Scientist: The target is a ferredoxin from Actinomycetes, and the site is a helical patch with neighbouring loops rich in acidic residues. The binder is an antibody Fv.

Target sequence: MEGEPGVPVAGGAAGEVLAVRVGLVPGVCEGHAQCYVVDPDLFPLDDDGYSGVGPDRPVPPGEEATAELGVSACPVRALQVLP

Starting antibody: VH: EVQLVESGGGLIQPGGSLRLSCVVSGFTISSRVMSWIRQAPGKGLEWVSVILRAGTTYYADSVKGRFTISRDSSQNTLYLQMNSLRAEDTAVYYCARGGFLILAWGQGTLVTVSS VL: DIQMTQSPSPLSASVGDRVTITCQASQDIYFLLNWYQQKPGKAPKLLIHDASKLEAGVPSRFSGSGSGTDFTFTISSLQPEDIATYYCQQKFDFPYTFGGGTKVEIK

How do they meet?

Colleague: The structures and outcomes here all come from a model, so they are plausible predictions that no measurement has checked. Numbering runs sequentially along each chain, without an antibody scheme. Heavy-chain Arg32 and Arg53 form salt bridges to the target's acidic loop, Asp46 to Asp48, where heavy-chain Val33, Phe100, Leu101 and Leu103 also rest. Light-chain Tyr30, Phe31, Leu32 and Asp50 cover the helical patch around target Tyr36 and Val37. Each mutant is compared with the parent, the best design so far.

Scientist: What happens with heavy-chain arginine 32 to serine plus light-chain tyrosine 96 to phenylalanine?

Colleague: The mutant underperforms in silico, so the parent stays. Arg32, in CDR-H1, pairs with target Asp48, while Tyr96, in CDR-L3, only grazes target Gly31. The model cannot place the mutant reliably. Losing the salt bridge may matter, but the two replacements aren't separated.

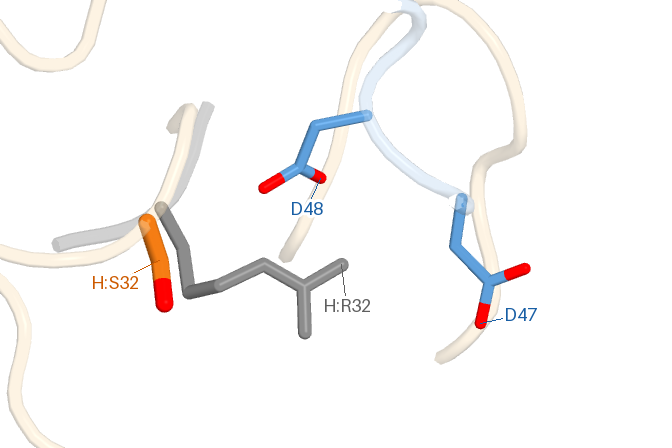
Heavy-chain arginine 32 (gray) to serine (orange), with target Asp47 and Asp48 in blue. Only one of the repeated predictions is pictured each time, with dashes for its possible hydrogen bonds; only those that persist from model to model count as bonds in the text.

Scientist: And light-chain tyrosine 30 to valine with leucine 32 to arginine?

Colleague: The modelled interface deteriorates sharply. In the parent, both CDR-L1 residues lie against target Val37, and Leu32 also meets target Tyr36. No dependable pose emerges afterward. Shrinking one side chain and charging the other probably suits this nonpolar patch poorly.

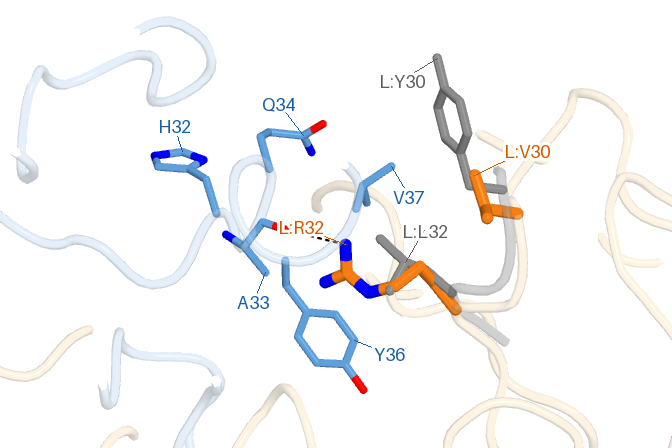
Light-chain tyrosine 30 to valine and leucine 32 to arginine, near target Gln34, Tyr36 and Val37.

Scientist: What about light-chain phenylalanine 92 to glutamine?

Colleague: It is inferior by the score. The CDR-L3 ring skims target His32 and Gln34, whereas glutamine hydrogen-bonds to Gln34. Heavy-chain Arg32 also gains packing against target Asp48. Those changes look favorable, so the contacts don't explain the result.

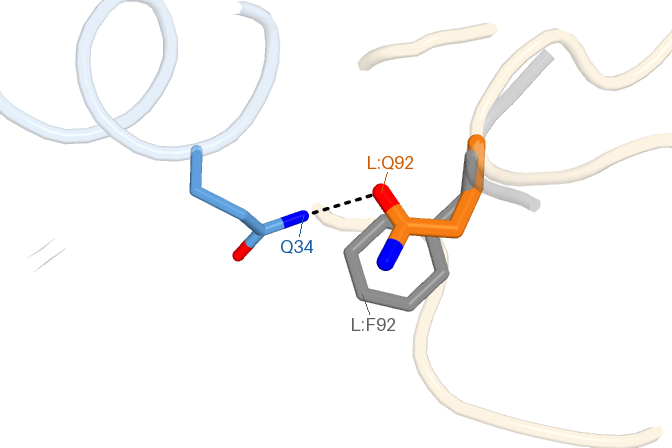
Light-chain phenylalanine 92 to glutamine, beside target Gln34.

Scientist: Light-chain tyrosine 30 to phenylalanine, together with phenylalanine 31 to methionine?

Colleague: The modelled interaction gets weaker. Position 30 still meets target Val37 without its hydroxyl. Methionine keeps the contacts with target Tyr36 and Val37 but misses Pro40, which Phe31 reaches. A flexible chain may cover this surface less well than a flat ring, though either replacement could be responsible.

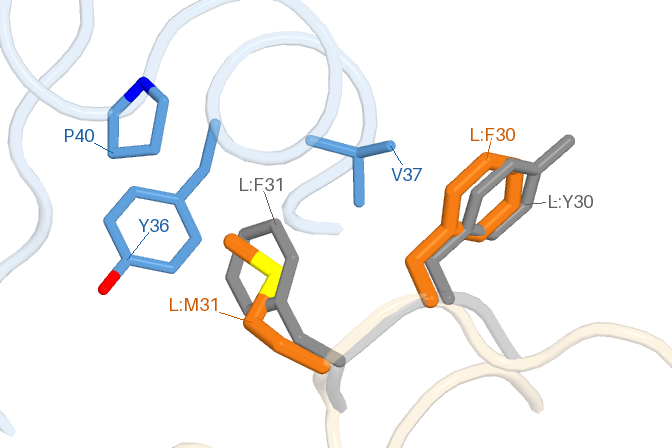
Light-chain tyrosine 30 to phenylalanine and phenylalanine 31 to methionine, with target Tyr36, Val37 and Pro40.

Scientist: How does heavy-chain leucine 101 to arginine fare?

Colleague: It is about level by the score, and the parent stays. This CDR-H3 position trades packing against target Asp47 for a salt bridge to it. Heavy-chain Arg32 gains packing against target Asp48, but heavy-chain Leu103 loses its contact with Asp47. The gains and losses may cancel.

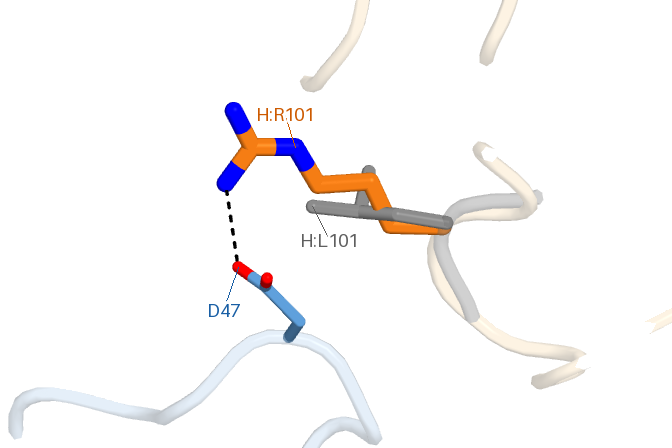
Heavy-chain leucine 101 to arginine, beside target Asp47.

Scientist: And heavy-chain alanine 54 to glycine?

Colleague: The modelled interface improves, and this mutant becomes the parent. Alanine, in CDR-H2, has no consistent target contact, and glycine only brushes target Tyr50, which hardly explains the gain. Glycine allows backbone angles that alanine disfavors, so it may help the loop settle around neighbouring heavy-chain Arg53.

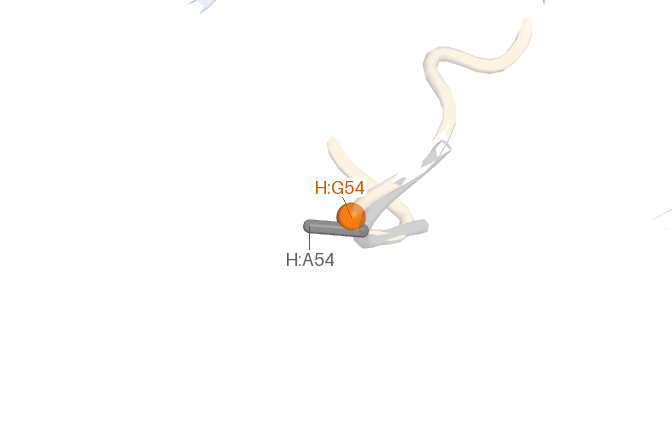
Heavy-chain alanine 54 to glycine, with no target residue close enough to draw.

Scientist: What of heavy-chain serine 31 to lysine with leucine 52 to glutamine?

Colleague: The modelled interaction is essentially unchanged, and neither is kept. Lysine, like serine, only grazes target Asp48, so its charge finds no salt bridge. At position 52, in CDR-H2, packing against target Glu30 gives way to a hydrogen bond with that residue's backbone. Heavy-chain Phe100 also picks up target Tyr36. It looks like an even exchange.

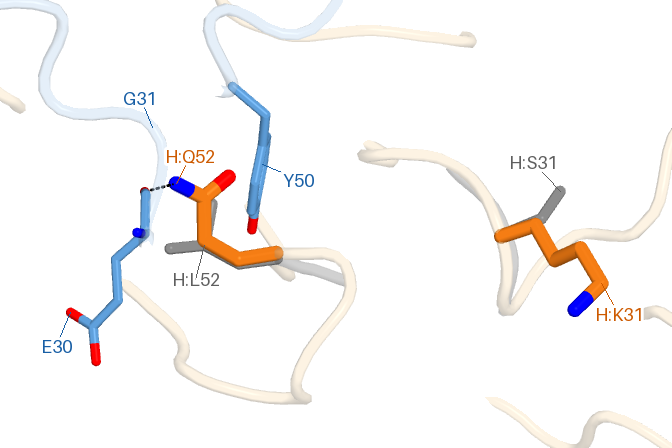
Heavy-chain serine 31 to lysine and leucine 52 to glutamine, with target Glu30, Gly31 and Tyr50.

Scientist: Heavy-chain leucine 52 to phenylalanine, plus light-chain aspartate 50 to phenylalanine?

Colleague: That mutant is far less likely to bind, by the model. In the parent, Leu52 rests against target Glu30, and Asp50, in CDR-L2, both touches and hydrogen-bonds to target Tyr36. The mutant's placement is uncertain. A phenyl ring cannot supply that side-chain hydrogen bond, and either new ring might crowd the interface.

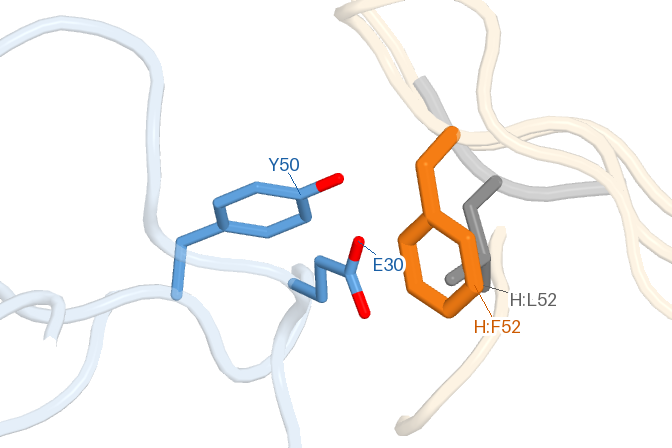
Heavy-chain leucine 52 to phenylalanine, near target Glu30 and Tyr50.

Scientist: How about heavy-chain leucine 52 to lysine with tyrosine 58 to histidine?

Colleague: This pair underperforms in silico. Lysine keeps the packing against target Glu30 and hydrogen-bonds to its backbone, but forms no salt bridge. Histidine, also in CDR-H2, loses the tyrosine's glancing contacts with target Glu30 and His32. The cost could come from that loss or from partly burying an unpaired charge.

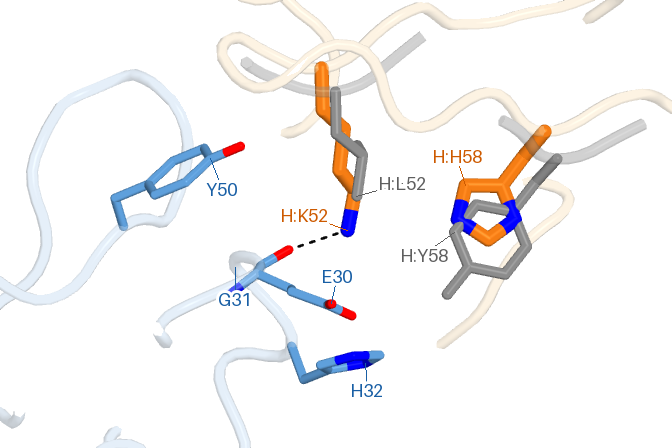
Heavy-chain leucine 52 to lysine and tyrosine 58 to histidine, with target Glu30, His32 and Tyr50.

Scientist: What does heavy-chain valine 33 to glycine do?

Colleague: The modelled interface deteriorates. This CDR-H1 residue keeps its backbone hydrogen bond to target Asp48, but its packing against that residue disappears. Since the replacement comes alone, the valine side chain appears useful, perhaps by filling space and steadying the loop.

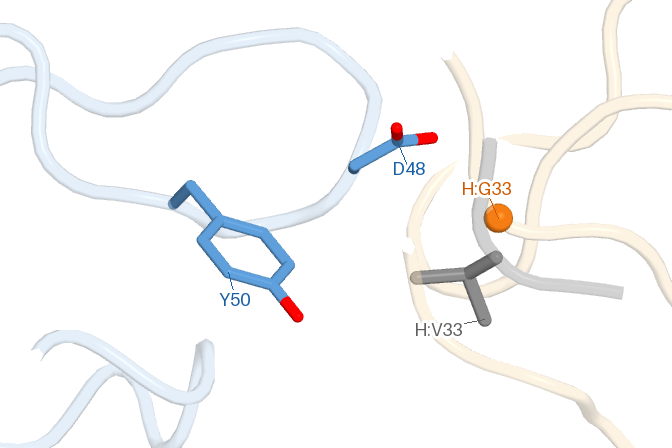
Heavy-chain valine 33 to glycine, beside target Asp48 and Tyr50.

Scientist: And heavy-chain phenylalanine 100 to leucine with light-chain phenylalanine 31 to glutamine?

Colleague: It is greatly inferior by the score. Phe100, in CDR-H3, nestles among target Ala33, Leu45, Asp48 and Gly49, while Phe31 covers target Tyr36 and Val37. The model finds no convincing arrangement without them. Leucine is smaller and glutamine polar, so both patches may lose packing, in unknown proportions.

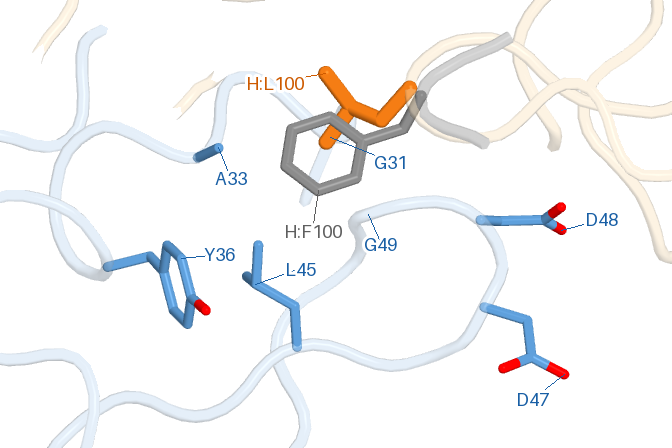
Heavy-chain phenylalanine 100 to leucine, among target residues including Ala33, Leu45, Asp48 and Gly49.

Scientist: What about light-chain leucine 32 to aspartate?

Colleague: The modelled interaction gets much weaker. Leucine sits against target Tyr36 and Val37, and aspartate leaves no trustworthy pose. This isolates the position: a carboxylate probably pays heavily to shed water against a surface with no opposite charge.

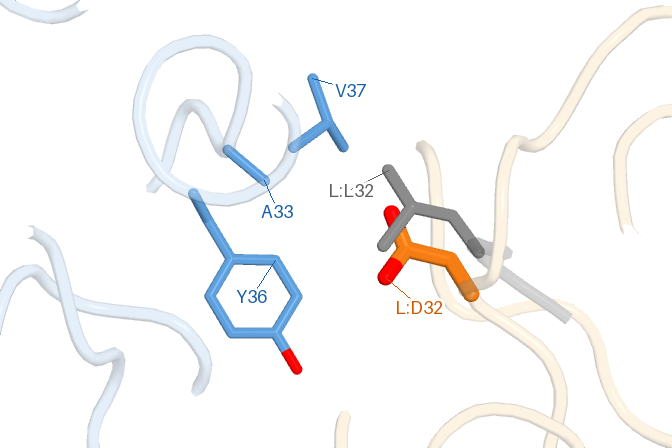
Light-chain leucine 32 to aspartate, with target Ala33, Tyr36 and Val37.

Scientist: Light-chain phenylalanine 92 to glutamine, together with phenylalanine 94 to tyrosine?

Colleague: The mutant outperforms the parent in silico and takes its place. In the outgoing parent, Phe92 lies against target Gln34 and makes a backbone hydrogen bond to it. Glutamine hydrogen-bonds to Gln34 too, a natural pairing of amides. Position 94, also in CDR-L3, has no lasting target contact either way. Glutamine alone underperforms in the starting design, so the gain may depend on Tyr94, on heavy-chain Gly54, or on both.

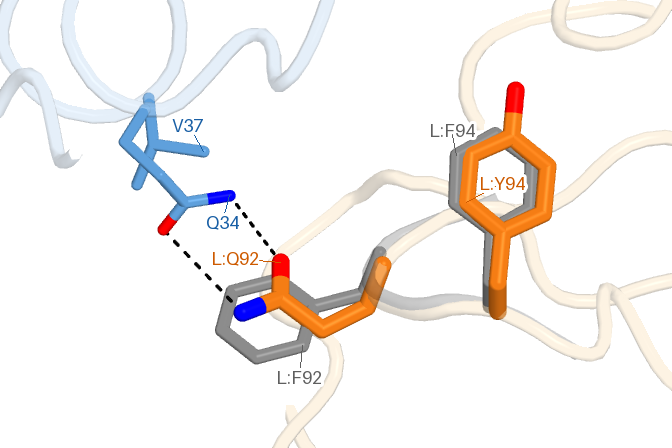
Light-chain phenylalanine 92 to glutamine and phenylalanine 94 to tyrosine, with target Gln34 and Val37.

Scientist: How does heavy-chain arginine 32 to asparagine fare alongside light-chain leucine 32 to glutamate?

Colleague: By the model, it is much less likely to bind. In this parent the arginine only skims target Asp48, while the leucine still covers target Tyr36 and Val37. The mutant cannot be placed with confidence. Glutamate is the likelier culprit, given the aspartate result, though asparagine may contribute.

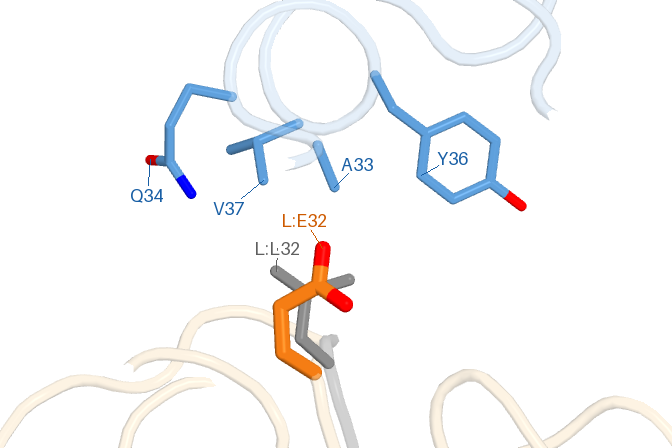
Light-chain leucine 32 to glutamate, laid onto the earlier design's pose, with target Ala33, Gln34, Tyr36 and Val37.

Scientist: And light-chain glutamate 55 to glutamine?

Colleague: The modelled interface holds about steady, so the parent stays. Neither residue at this CDR-L2 position keeps contact with the target, which probably explains why removing the charge matters little.

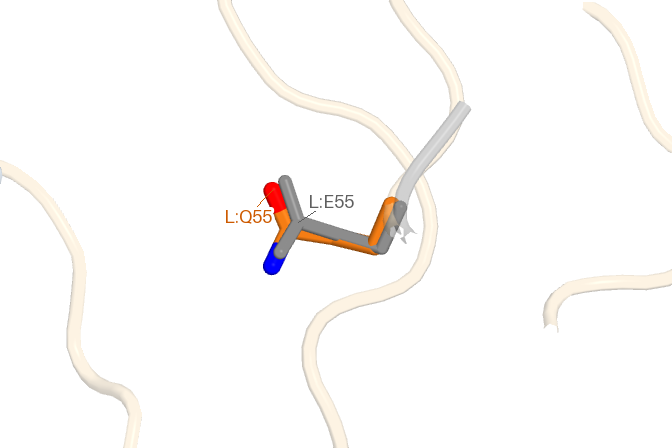
Light-chain glutamate 55 to glutamine, with no target residue near enough to draw.

Scientist: What does heavy-chain leucine 101 to arginine do in this parent?

Colleague: It underperforms badly in silico. Leucine rests against target Asp47, and arginine now yields no reliable pose, although it is tolerated and forms a salt bridge in the starting design. The contacts don't explain the difference. Perhaps the replacements kept since then leave less room for a long, charged side chain.

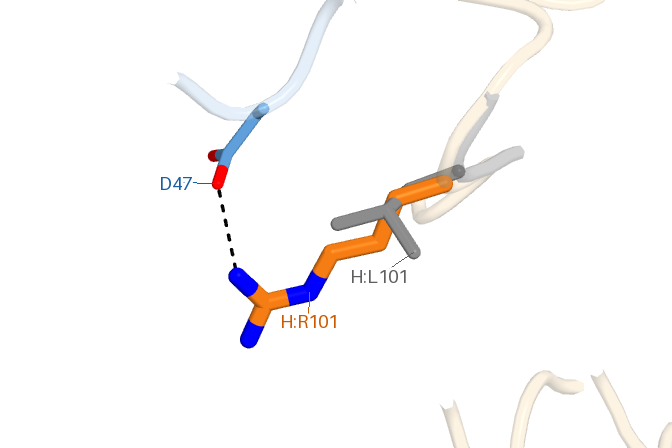
Heavy-chain leucine 101 to arginine, next to target Asp47.

Scientist: And heavy-chain arginine 32 to glutamine with glycine 54 to alanine?

Colleague: The modelled interface deteriorates severely. Arg32 and Gly54 only brush target Asp48 and Tyr50, respectively, and the mutant's pose is unresolved. Restoring alanine undoes an earlier gain, and removing a positive charge near the acidic loop may add to the cost, but their shares are unknown.

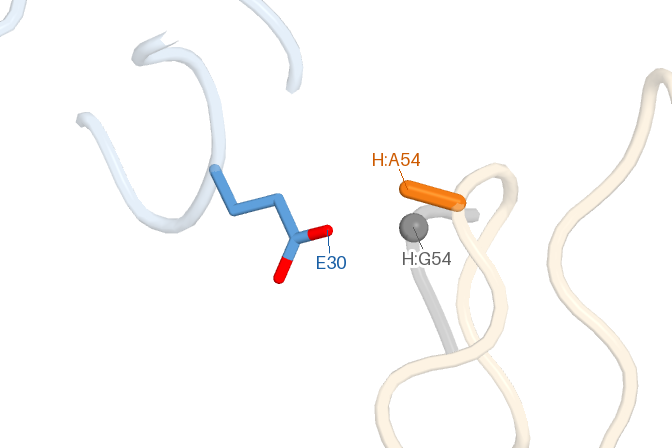
Heavy-chain glycine 54 to alanine, with target Glu30.

Scientist: Which design is best overall?

Colleague: The one carrying heavy-chain alanine 54 to glycine, with light-chain phenylalanine 92 to glutamine and phenylalanine 94 to tyrosine. It is far superior to the start by the score, though confidence in its predicted interface is moderate.

Its sequence: VH: EVQLVESGGGLIQPGGSLRLSCVVSGFTISSRVMSWIRQAPGKGLEWVSVILRGGTTYYADSVKGRFTISRDSSQNTLYLQMNSLRAEDTAVYYCARGGFLILAWGQGTLVTVSS VL: DIQMTQSPSPLSASVGDRVTITCQASQDIYFLLNWYQQKPGKAPKLLIHDASKLEAGVPSRFSGSGSGTDFTFTISSLQPEDIATYYCQQKQDYPYTFGGGTKVEIK

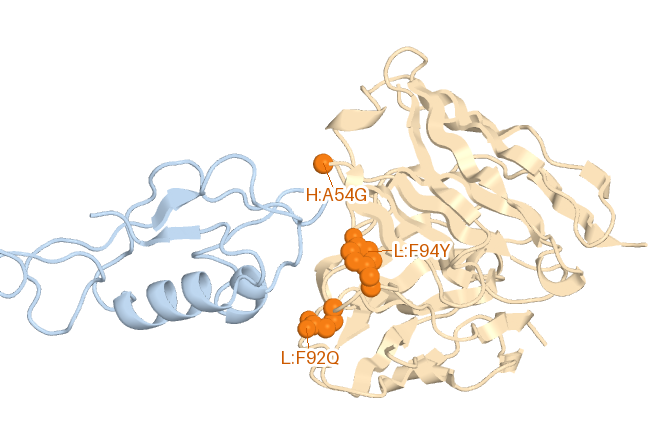
The whole final complex, with the target pale blue, the binder pale orange and side chains that differ from the start as orange spheres.

Scientist: So what does this target want from a binder?

Colleague: The predictions favor nonpolar cover for target Tyr36 and Val37, from light-chain Leu32 and the rings of Tyr30 and Phe31. Polar partners border that cover: light-chain Asp50 for target Tyr36, and light-chain Gln92 for target Gln34, the latter favored only in the design that also has light-chain Tyr94 and heavy-chain Gly54.

Around the acidic loop, they favor packing from heavy-chain Val33, Phe100, Leu101 and Leu103, with glycine at heavy-chain 54. Heavy-chain Arg53 supplies salt bridges to target Asp46 and Asp48. Arg53 and Leu103 are never varied, and the evidence for Phe100 and light-chain positions 30, 31 and 50 comes only from paired replacements.

The predictions disfavor charge at light-chain 32, stripping the side chain from heavy-chain 33 and, in the best design, arginine at heavy-chain 101. Both mutants lacking heavy-chain Arg32 also underperform, though each carries a second replacement. On this acidic site, an added positive charge or hydrogen bond is no guarantee of a predicted gain, so the existing packing is the thing to preserve.